# Supplementary Note: A Two-Helix Minibinder on a Bacterial Acyltransferase

A helix tryptophan gives this site its character, with greasy residues on one side and a cluster of lysines and arginines on the other. It belongs to a 1-acyl-sn-glycerol-3-phosphate acyltransferase from Bacteroidota, an enzyme family that makes the lipid precursor phosphatidic acid. The binder is a 91-residue minibinder that meets the target through two helices. Every structure and every outcome below was computed, not measured, so each effect on binding is a prediction.

Target sequence: MKKFYHFLLKMLGWTIEGGCPEGNKFIIIQAPHTSLWDFVYGWLFSRAIGIKPKFLIKSKYFFWPLGPILKMLGGVAVYPSKDTRFVKHLVQQIHSSKNFILVITPEGTRKKVKRWKTGFYQISLETGLPILLGRIDYSNKFIHLGNVFYPTGNMEADLRKIQGYFRASWAKHPERYYEWPPTD

Starting binder sequence: GEDEEEEEEEEEEEEEEEEEEYEEDIKEIEQFGKEFEQLFEKLFKKFYKLLGGGEDGKIFKKLYEKFKKYFKKLMAIALYQFKEAYFKEIQ

Structure prediction before any mutation:
């Protein structure tokens, strides 16, 4: 199956690189997030490298018939909330599971936003799990997973380092991504 | 107070942003469906060429046409359900 998905990505014109750390639990963040295609290519990539992550997807997409399809593909509904209950729930699941790989789009939307949601950071802090940076680069048709990051506890400094890795030019719709540091 | 006014304005802005996001999402879902059909047709043509025609090619073409029909129907149902959920939310 891995070879099939790898071949399928190749036929679509994509090259892939990188991999996962040793272990069965980590957090993947994917940016820029500007298109529904980000999920499609992220999913295909995951299967090409032999992992089956959980993908956080807004609850509004979990209607019939799409909801069951998304769940089958590994989608997990996330509800709009400023409540930390969702983070606590995920942390509990991570502790009780032998394997847990989570994909989060920290922008929280496909619109241009300056501030990322910080749930992925809190999950990493509380669980000790590393954060891997997921690059889906439409300009070069390139997907990369790696750049293992462990939170230091200084969230603002850590977020600046993480955000500084990603480029708007990689997005399917570059105008929908806020790039940090800002360019002149 | 000021805190209540600020909170009320934030809620109103969130509702307006959510409405715009739904409408934009409907357009994106429609465009995704069209793009997916185009991509799938491109893949079909590549595979059909590789099969070289003959009986295998004819069977593959029939399966493709059947999938294309089914996919259009699935997308129509999904869009209808998404629009219905949106309509309920704003009522």

The tryptophan is W37 of the target. In the starting model, binder residues F32, E35, F36 and L39 on helix 1 all touched it. Further along that helix, L43, K46 and F47 reached a target helix containing F7, M11 and L12. In the other direction, binder acids E21, D25 and E28 faced target residues K58, K60, R110 and R176. Helix 2 of the binder placed L74, I77, Q81 and F82 against target residues Y61, F63, W64 and P65. Each candidate changed two binder residues and was compared with the template, meaning the best design up to that point.

## The W37 face and the helix ends

The first candidate combined I to M at position 29 with L to T at position 39, both on helix 1. Predicted binding to the target after this pair of changes: improved, tentatively. I29 had made only slight contact with the target's L36 and Y61, and M29 made equally slight contact with L36 and F63. L39 had rested on the target's L12 and W37, whereas T39 kept only W37. A contact was therefore lost in a better-ranked design, and the contacts do not explain the gain. The two changes were not separated. Both were carried forward, so the template now held M29 and T39.

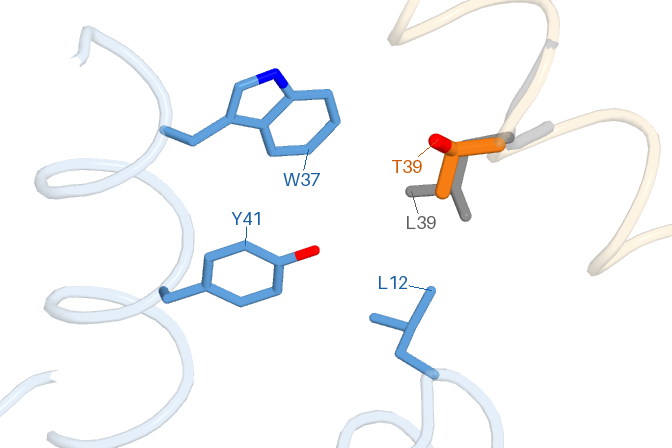
Close-up of L to T at position 39, with the old side chain in gray, the new one in orange and target residues L12, W37 and Y41 in blue. Throughout, dashed lines are the polar contacts of just the one model drawn; the text counts only contacts that most of the models share.

The next candidate carried F to Y at position 47, near the end of helix 1, and F to P at position 82 on helix 2. Basically, the pair pushed predicted binding downward. Y47 still lay against the target's F7 and M11, as F47 had. P82 lost the contacts that F82 had made with the target's Y61 and F63, and the modelled pose shifted. Binder residue Y22 also came away from the target's K60, while E28 gained contact with L36. Proline fits poorly inside a helix, which may account for much of the decline, though the tyrosine was not tested alone. The template stayed as it was.

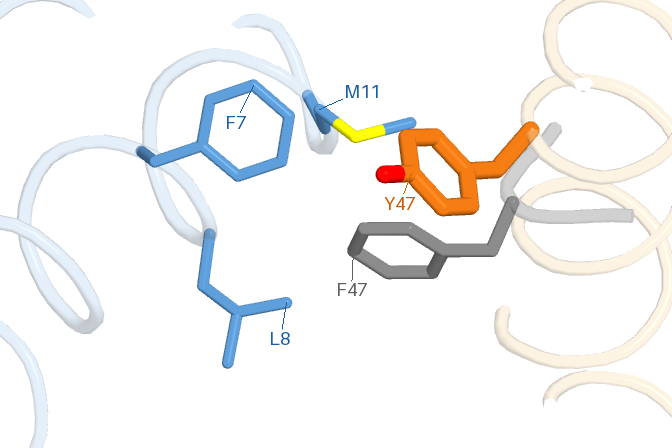
Close-up of F to Y at position 47, with target residues F7, L8 and M11.

## The acidic stretch and the basic patch

Two changes near the start of helix 1 came next: E to R at position 7 and E to D at position 10. Swapped into the template, they did not alter predicted binding to the target. Position 7 had no steady target contact before or after, despite its reversed charge. E10 had formed a salt bridge with the target's R115, and the shorter D10 did not. Since the ranking held, that outlying bridge probably contributed little. The template was kept.

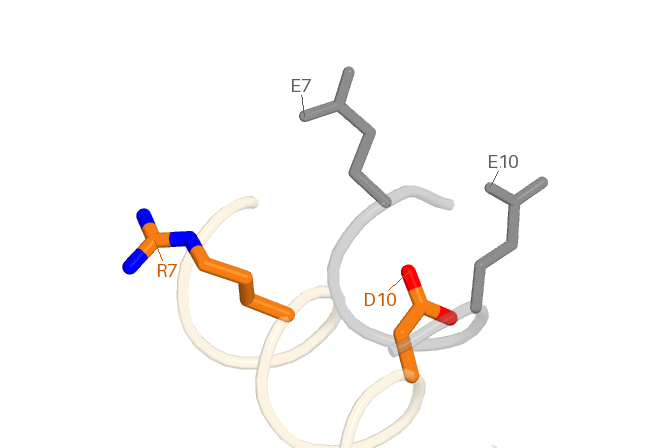
Close-up of E to D at position 10 and E to R at position 7, with the old binder laid onto the new pose and no target residue close enough to be drawn.

The following candidate paired D to Y at position 25 on helix 1 with A to F at position 78 on helix 2. Scoring of this pair against the target placed it below the template, a predicted loss. D25 had formed salt bridges with the target's K60 and R110 and a hydrogen bond to Y61; Y25 merely lay against K60. F78 gained contact with the target's P65, L66 and I69, where A78 had made only slight contact with F63 and P65. Around it, however, L74 lost I69 and I77 lost W64. Removing a negative charge from a basic patch is a plausible cause, but the bulky F78 cannot be cleared. The template did not change.

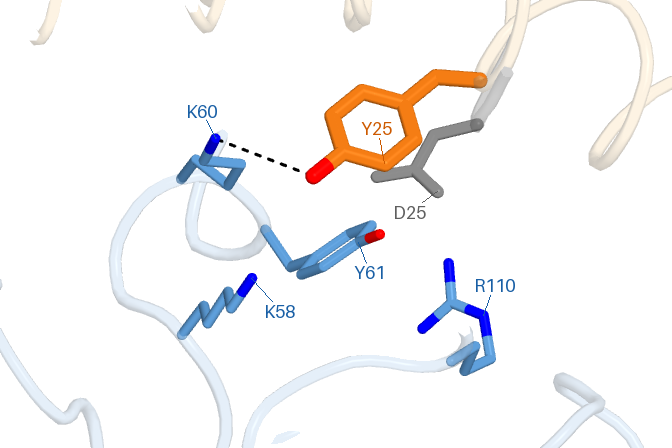
Close-up of D to Y at position 25, with target residues K58, K60, Y61 and R110.

Another candidate shortened two acids on helix 1, with E to D at position 10 and E to D at position 20. Re: this pair on the binder, it was predicted to bind the target just like the template. E10 again gave up its salt bridge with the target's R115, and E20 gave up one with K111. Neither aspartate made a steady contact in its place. The unchanged ranking suggests that these bridges were dispensable, perhaps because many other acids remained nearby. Neither change was adopted.

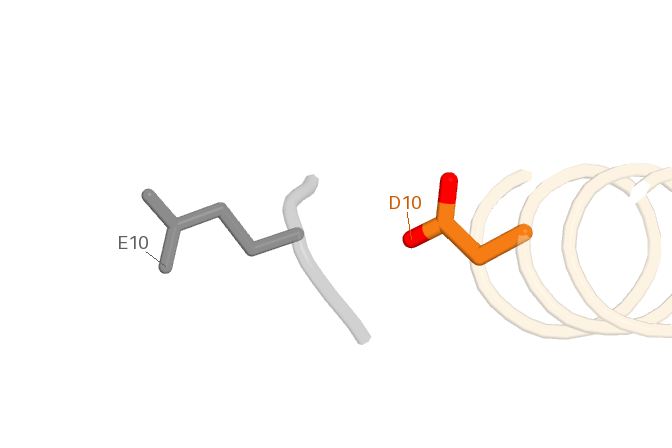
Close-up of E to D at position 10, with the old binder laid onto the new pose and no target residue close enough to be drawn.

## From the greasy core to the M11 end

Two changes were then made to helix 1 of the binder: E to D at position 10 and F to Y at position 32. The predicted outcome for binding was a decline. D10 lost the bridge to the target's R115, as it had in two candidates that held level. F32 had sat against the target's L36, W37 and V40. Y32 kept L36 and W37 and added a hydrogen bond to the backbone of L36, but lost V40, which binder residue F36 picked up. The tyrosine is thus the likelier cause, perhaps because its polar hydroxyl suited these greasy surroundings poorly. F32 stayed in the template.

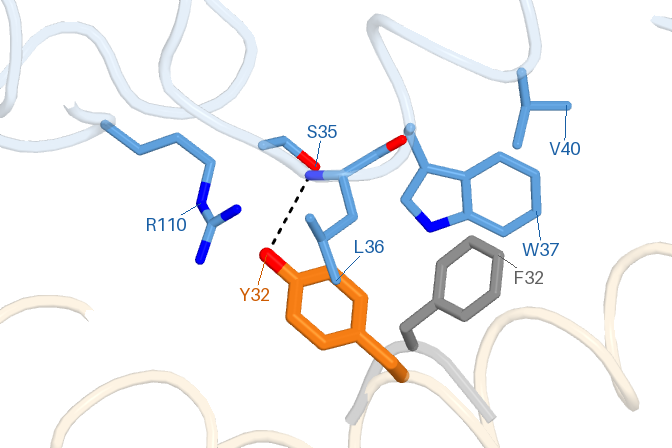
Close-up of F to Y at position 32, with target residues S35, L36, W37, V40 and R110.

The next pair lay far apart on helix 1: Y to E at position 22 and K to I at position 46. Predicted binding to the target after these changes: reduced, tentatively. Y22 had rested on the target's K60, and E22 formed a salt bridge with it instead, but neighboring E21 lost its own bridge to K60. At the other end, I46 still touched the target's M11 but lost the hydrogen bond that K46 had made to the M11 backbone. An isoleucine side chain cannot form that bond, which may have mattered, although the two changes were never separated. The template remained in place.

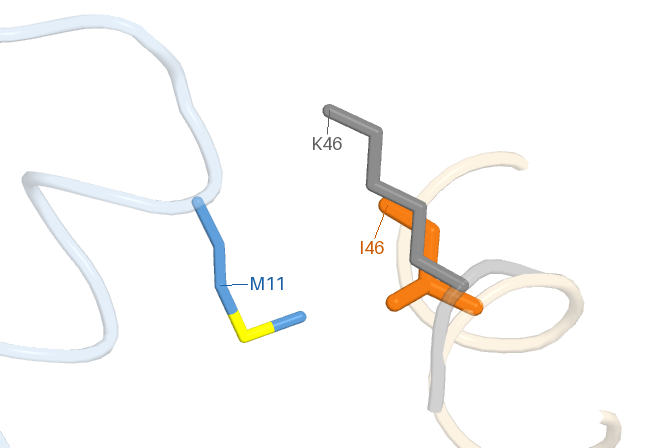
Close-up of K to I at position 46, with target residue M11.

## The R110 pocket and the P65 ridge

This candidate joined E to D at position 28 on helix 1 with A to I at position 78 on helix 2. Basically, the pair pushed predicted binding upward. D28 kept both salt bridges that E28 had made, to the target's R110 and R176. I78 settled against F63, P65 and L66, where A78 had made only slight contact with the first two. D25 and M29 also gained contact with the target's Y61, and E35 gained a salt bridge with K172, while L74 lost P65. The larger greasy side chain at position 78 offers a reasonable explanation, but the pair was tested only together. Both changes were carried forward, giving a template with M29, D28, T39 and I78.

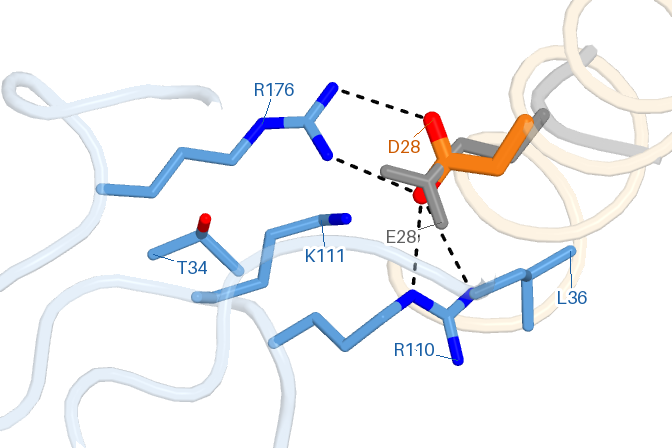
Close-up of E to D at position 28, with target residues T34, L36, R110, K111 and R176.

Two helix 2 residues were changed next, I to K at position 77 and E to L at position 89. Swapped into the template, they did not alter predicted binding to the target. K77 still lay against the target's P65, as I77 had, and position 89 had no steady target contact in either form. D25 lost its packing against Y61. The carbon chain of a lysine can still lie on a greasy surface, which may be why the charge was tolerated. The template was retained.

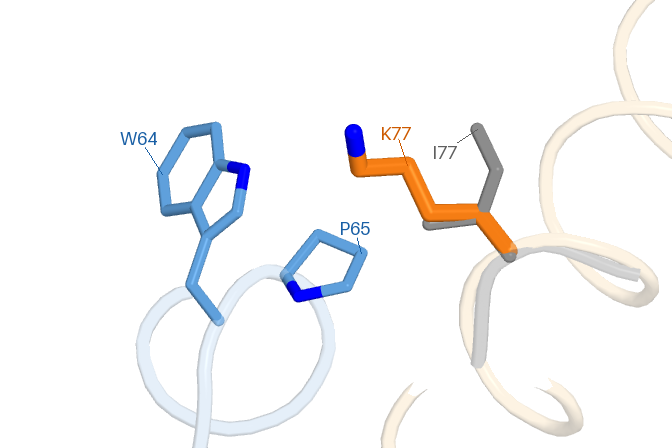
Close-up of I to K at position 77, with target residues W64 and P65.

The same lysine returned with a new partner: F to M at position 36 on helix 1, alongside I to K at position 77. Scoring of this pair against the target placed it level with the template, again as a prediction. M36 remained on the target's W37, and K77 remained on P65. F47 gained contact with the target's M11 as L43 lost it, and D25 again lost its packing on Y61. Methionine is also greasy, so it could plausibly stand in for phenylalanine against W37. Neither change was carried forward.

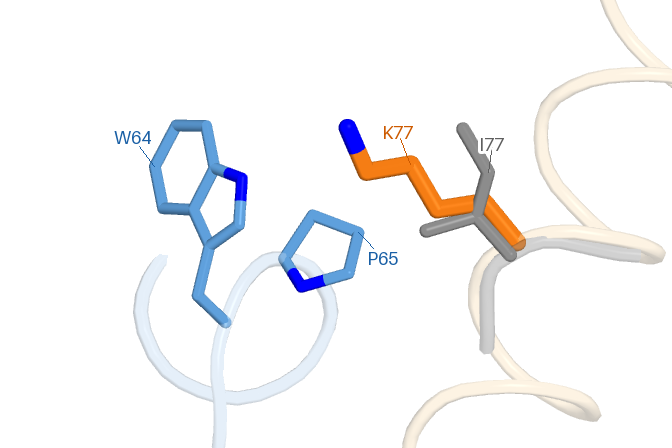
Close-up of I to K at position 77, with target residues W64 and P65.

Methionine at position 36 was then paired with K to N at position 88 on helix 2. Re: F to M and K to N on this binder, the pair was predicted to bind the target just like the template. M36 again held W37, and position 88 touched nothing on the target before or after. E35 lost its salt bridge with the target's K172, and D25 lost its packing on Y61, both without a visible cost in ranking. The template stood.

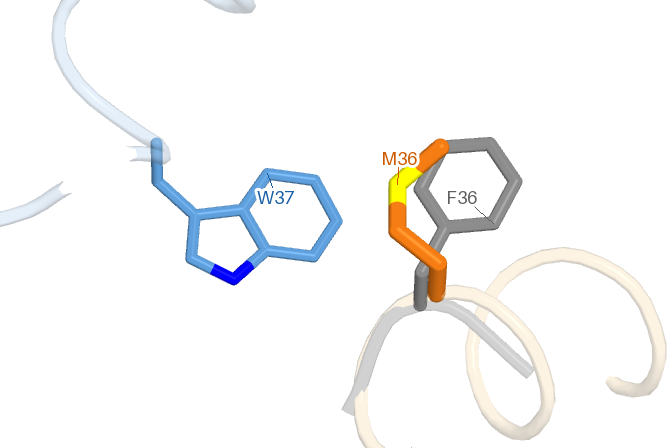
Close-up of F to M at position 36, with target residue W37.

## Acids and greasy residues revisited

Two changes were made to the binder: D to E at position 28, restoring the original residue, and F to M at position 82. The predicted outcome for binding was no change. E28 kept the salt bridges to the target's R110 and R176. M82 held F63 but lost the contacts with K60 and Y61 that F82 had made. E35 lost its bridge to K172, while E24 gained one to K111. Either acid seems able to serve at position 28, since both carry the charge that meets the two arginines. The template kept D28 and F82.

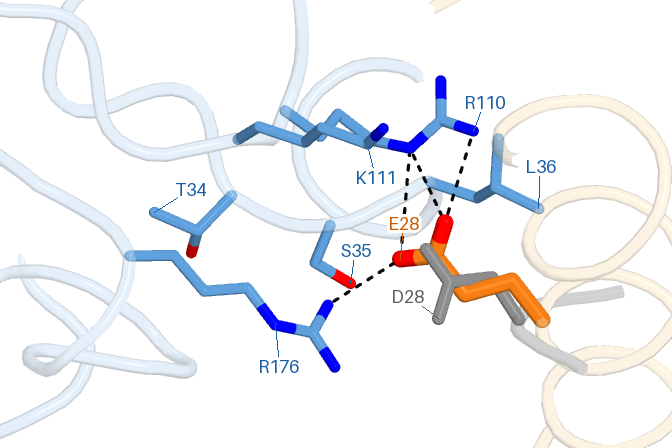
Close-up of D to E at position 28, with target residues T34, S35, L36, R110, K111 and R176.

The next candidate combined D to N at position 25 with F to H at position 36, both on helix 1. Predicted binding to the target after this pair: reduced, tentatively. N25 formed hydrogen bonds to the target's Y61 and R110, but the salt bridges from D25 to K60 and R110 were gone. H36 still touched W37, and E35 lost its bridge to K172. The missing negative charge at position 25 is a likely contributor, though the more polar histidine may share the blame. The template was left alone.

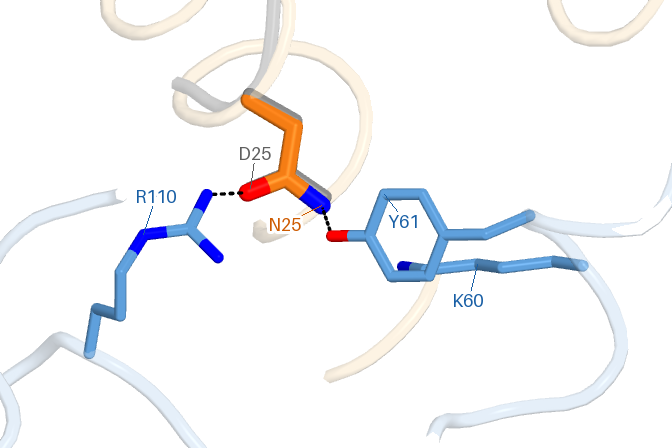
Close-up of D to N at position 25, with target residues K60, Y61 and R110.

Position 82 was changed once more, F to I, together with E to M at position 18 on helix 1. Basically, the pair pushed predicted binding nowhere. I82 kept the target's F63 and lost K60 and Y61, just as M82 had. Position 18 had no steady contact in either form. M29 gained L36, F47 gained M11 and L74 gained P65, which may have offset the loss. The template was unchanged.

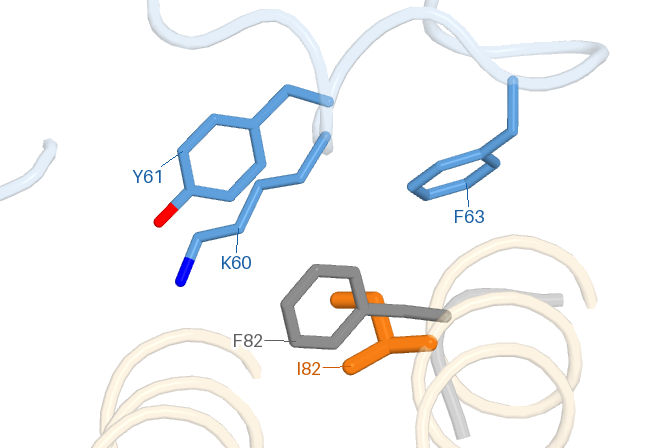
Close-up of F to I at position 82, with target residues K60, Y61 and F63.

The last candidate carried Y to V at position 22 and D to E at position 25, both on helix 1. Swapped into the template, the pair did not alter predicted binding to the target. V22 lost the contact that Y22 had made with K60, though binder residue Y86 took up contact there. E25 kept the hydrogen bond to Y61 and the salt bridge with R110, but not the bridge to K60. The retained negative charge may explain why glutamate held level here. The template therefore stood as the final design.

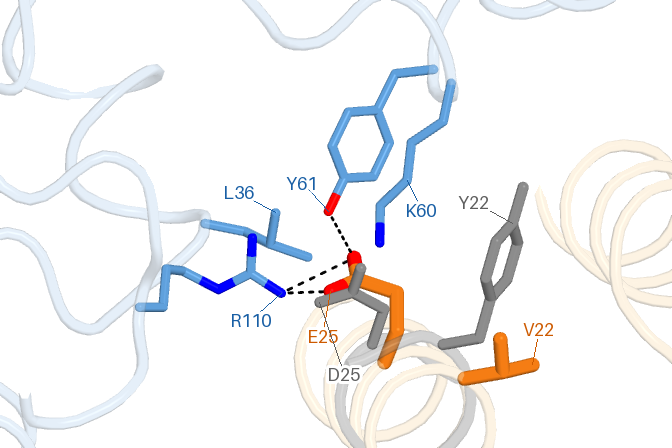
Close-up of D to E at position 25 and Y to V at position 22, with target residues L36, K60, Y61 and R110.

## The final complex

Final binder sequence: GEDEEEEEEEEEEEEEEEEEEYEEDIKDMEQFGKEFEQTFEKLFKKFYKLLGGGEDGKIFKKLYEKFKKYFKKLMAIILYQFKEAYFKEIQ

The overall best design differed from the start by I to M at position 29, L to T at position 39, E to D at position 28 and A to I at position 78. It ranked far better than the starting binder, and its interface was modelled with confidence. Whether it binds in reality is unknown.

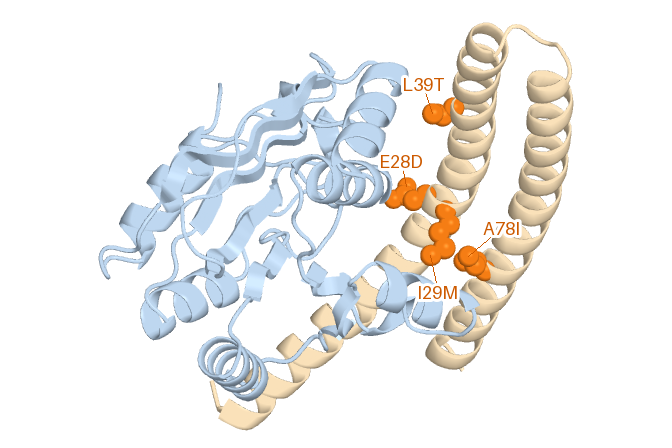
The whole final complex, with the target in pale blue, the binder in pale orange and the side chains that differ from the start shown as orange spheres.

## What this target wants from a binder

The predictions favored a negative charge at binder position 25, facing the target's K60 and R110. Aspartate and glutamate both served, while tyrosine and asparagine appeared only in weaker candidates, each with a second change. Position 28 also suited either acid, opposite R110 and R176. The outlying acids at positions 10 and 20 could be shortened without a predicted penalty.

Against W37 and its neighbors, the predictions favored greasy side chains. Phenylalanine at position 32 looked better than tyrosine, and position 36 accepted methionine as well as phenylalanine. Histidine there remains doubtful because it was tried only beside the loss of charge at position 25. Threonine at position 39 belonged to an improved pair, but its own effect is unknown.

On helix 2, isoleucine at position 78 accompanied an improvement and phenylalanine a decline, so a medium-sized greasy residue is the safer choice. Position 82 tolerated phenylalanine, methionine or isoleucine, and proline is best avoided within the helix. Position 77 accepted lysine as well as isoleucine. At the M11 end, keeping K46 and F47 is prudent, although neither was tested alone. Overall, the predictions favor acids facing the basic patch and greasy residues around W37 and P65.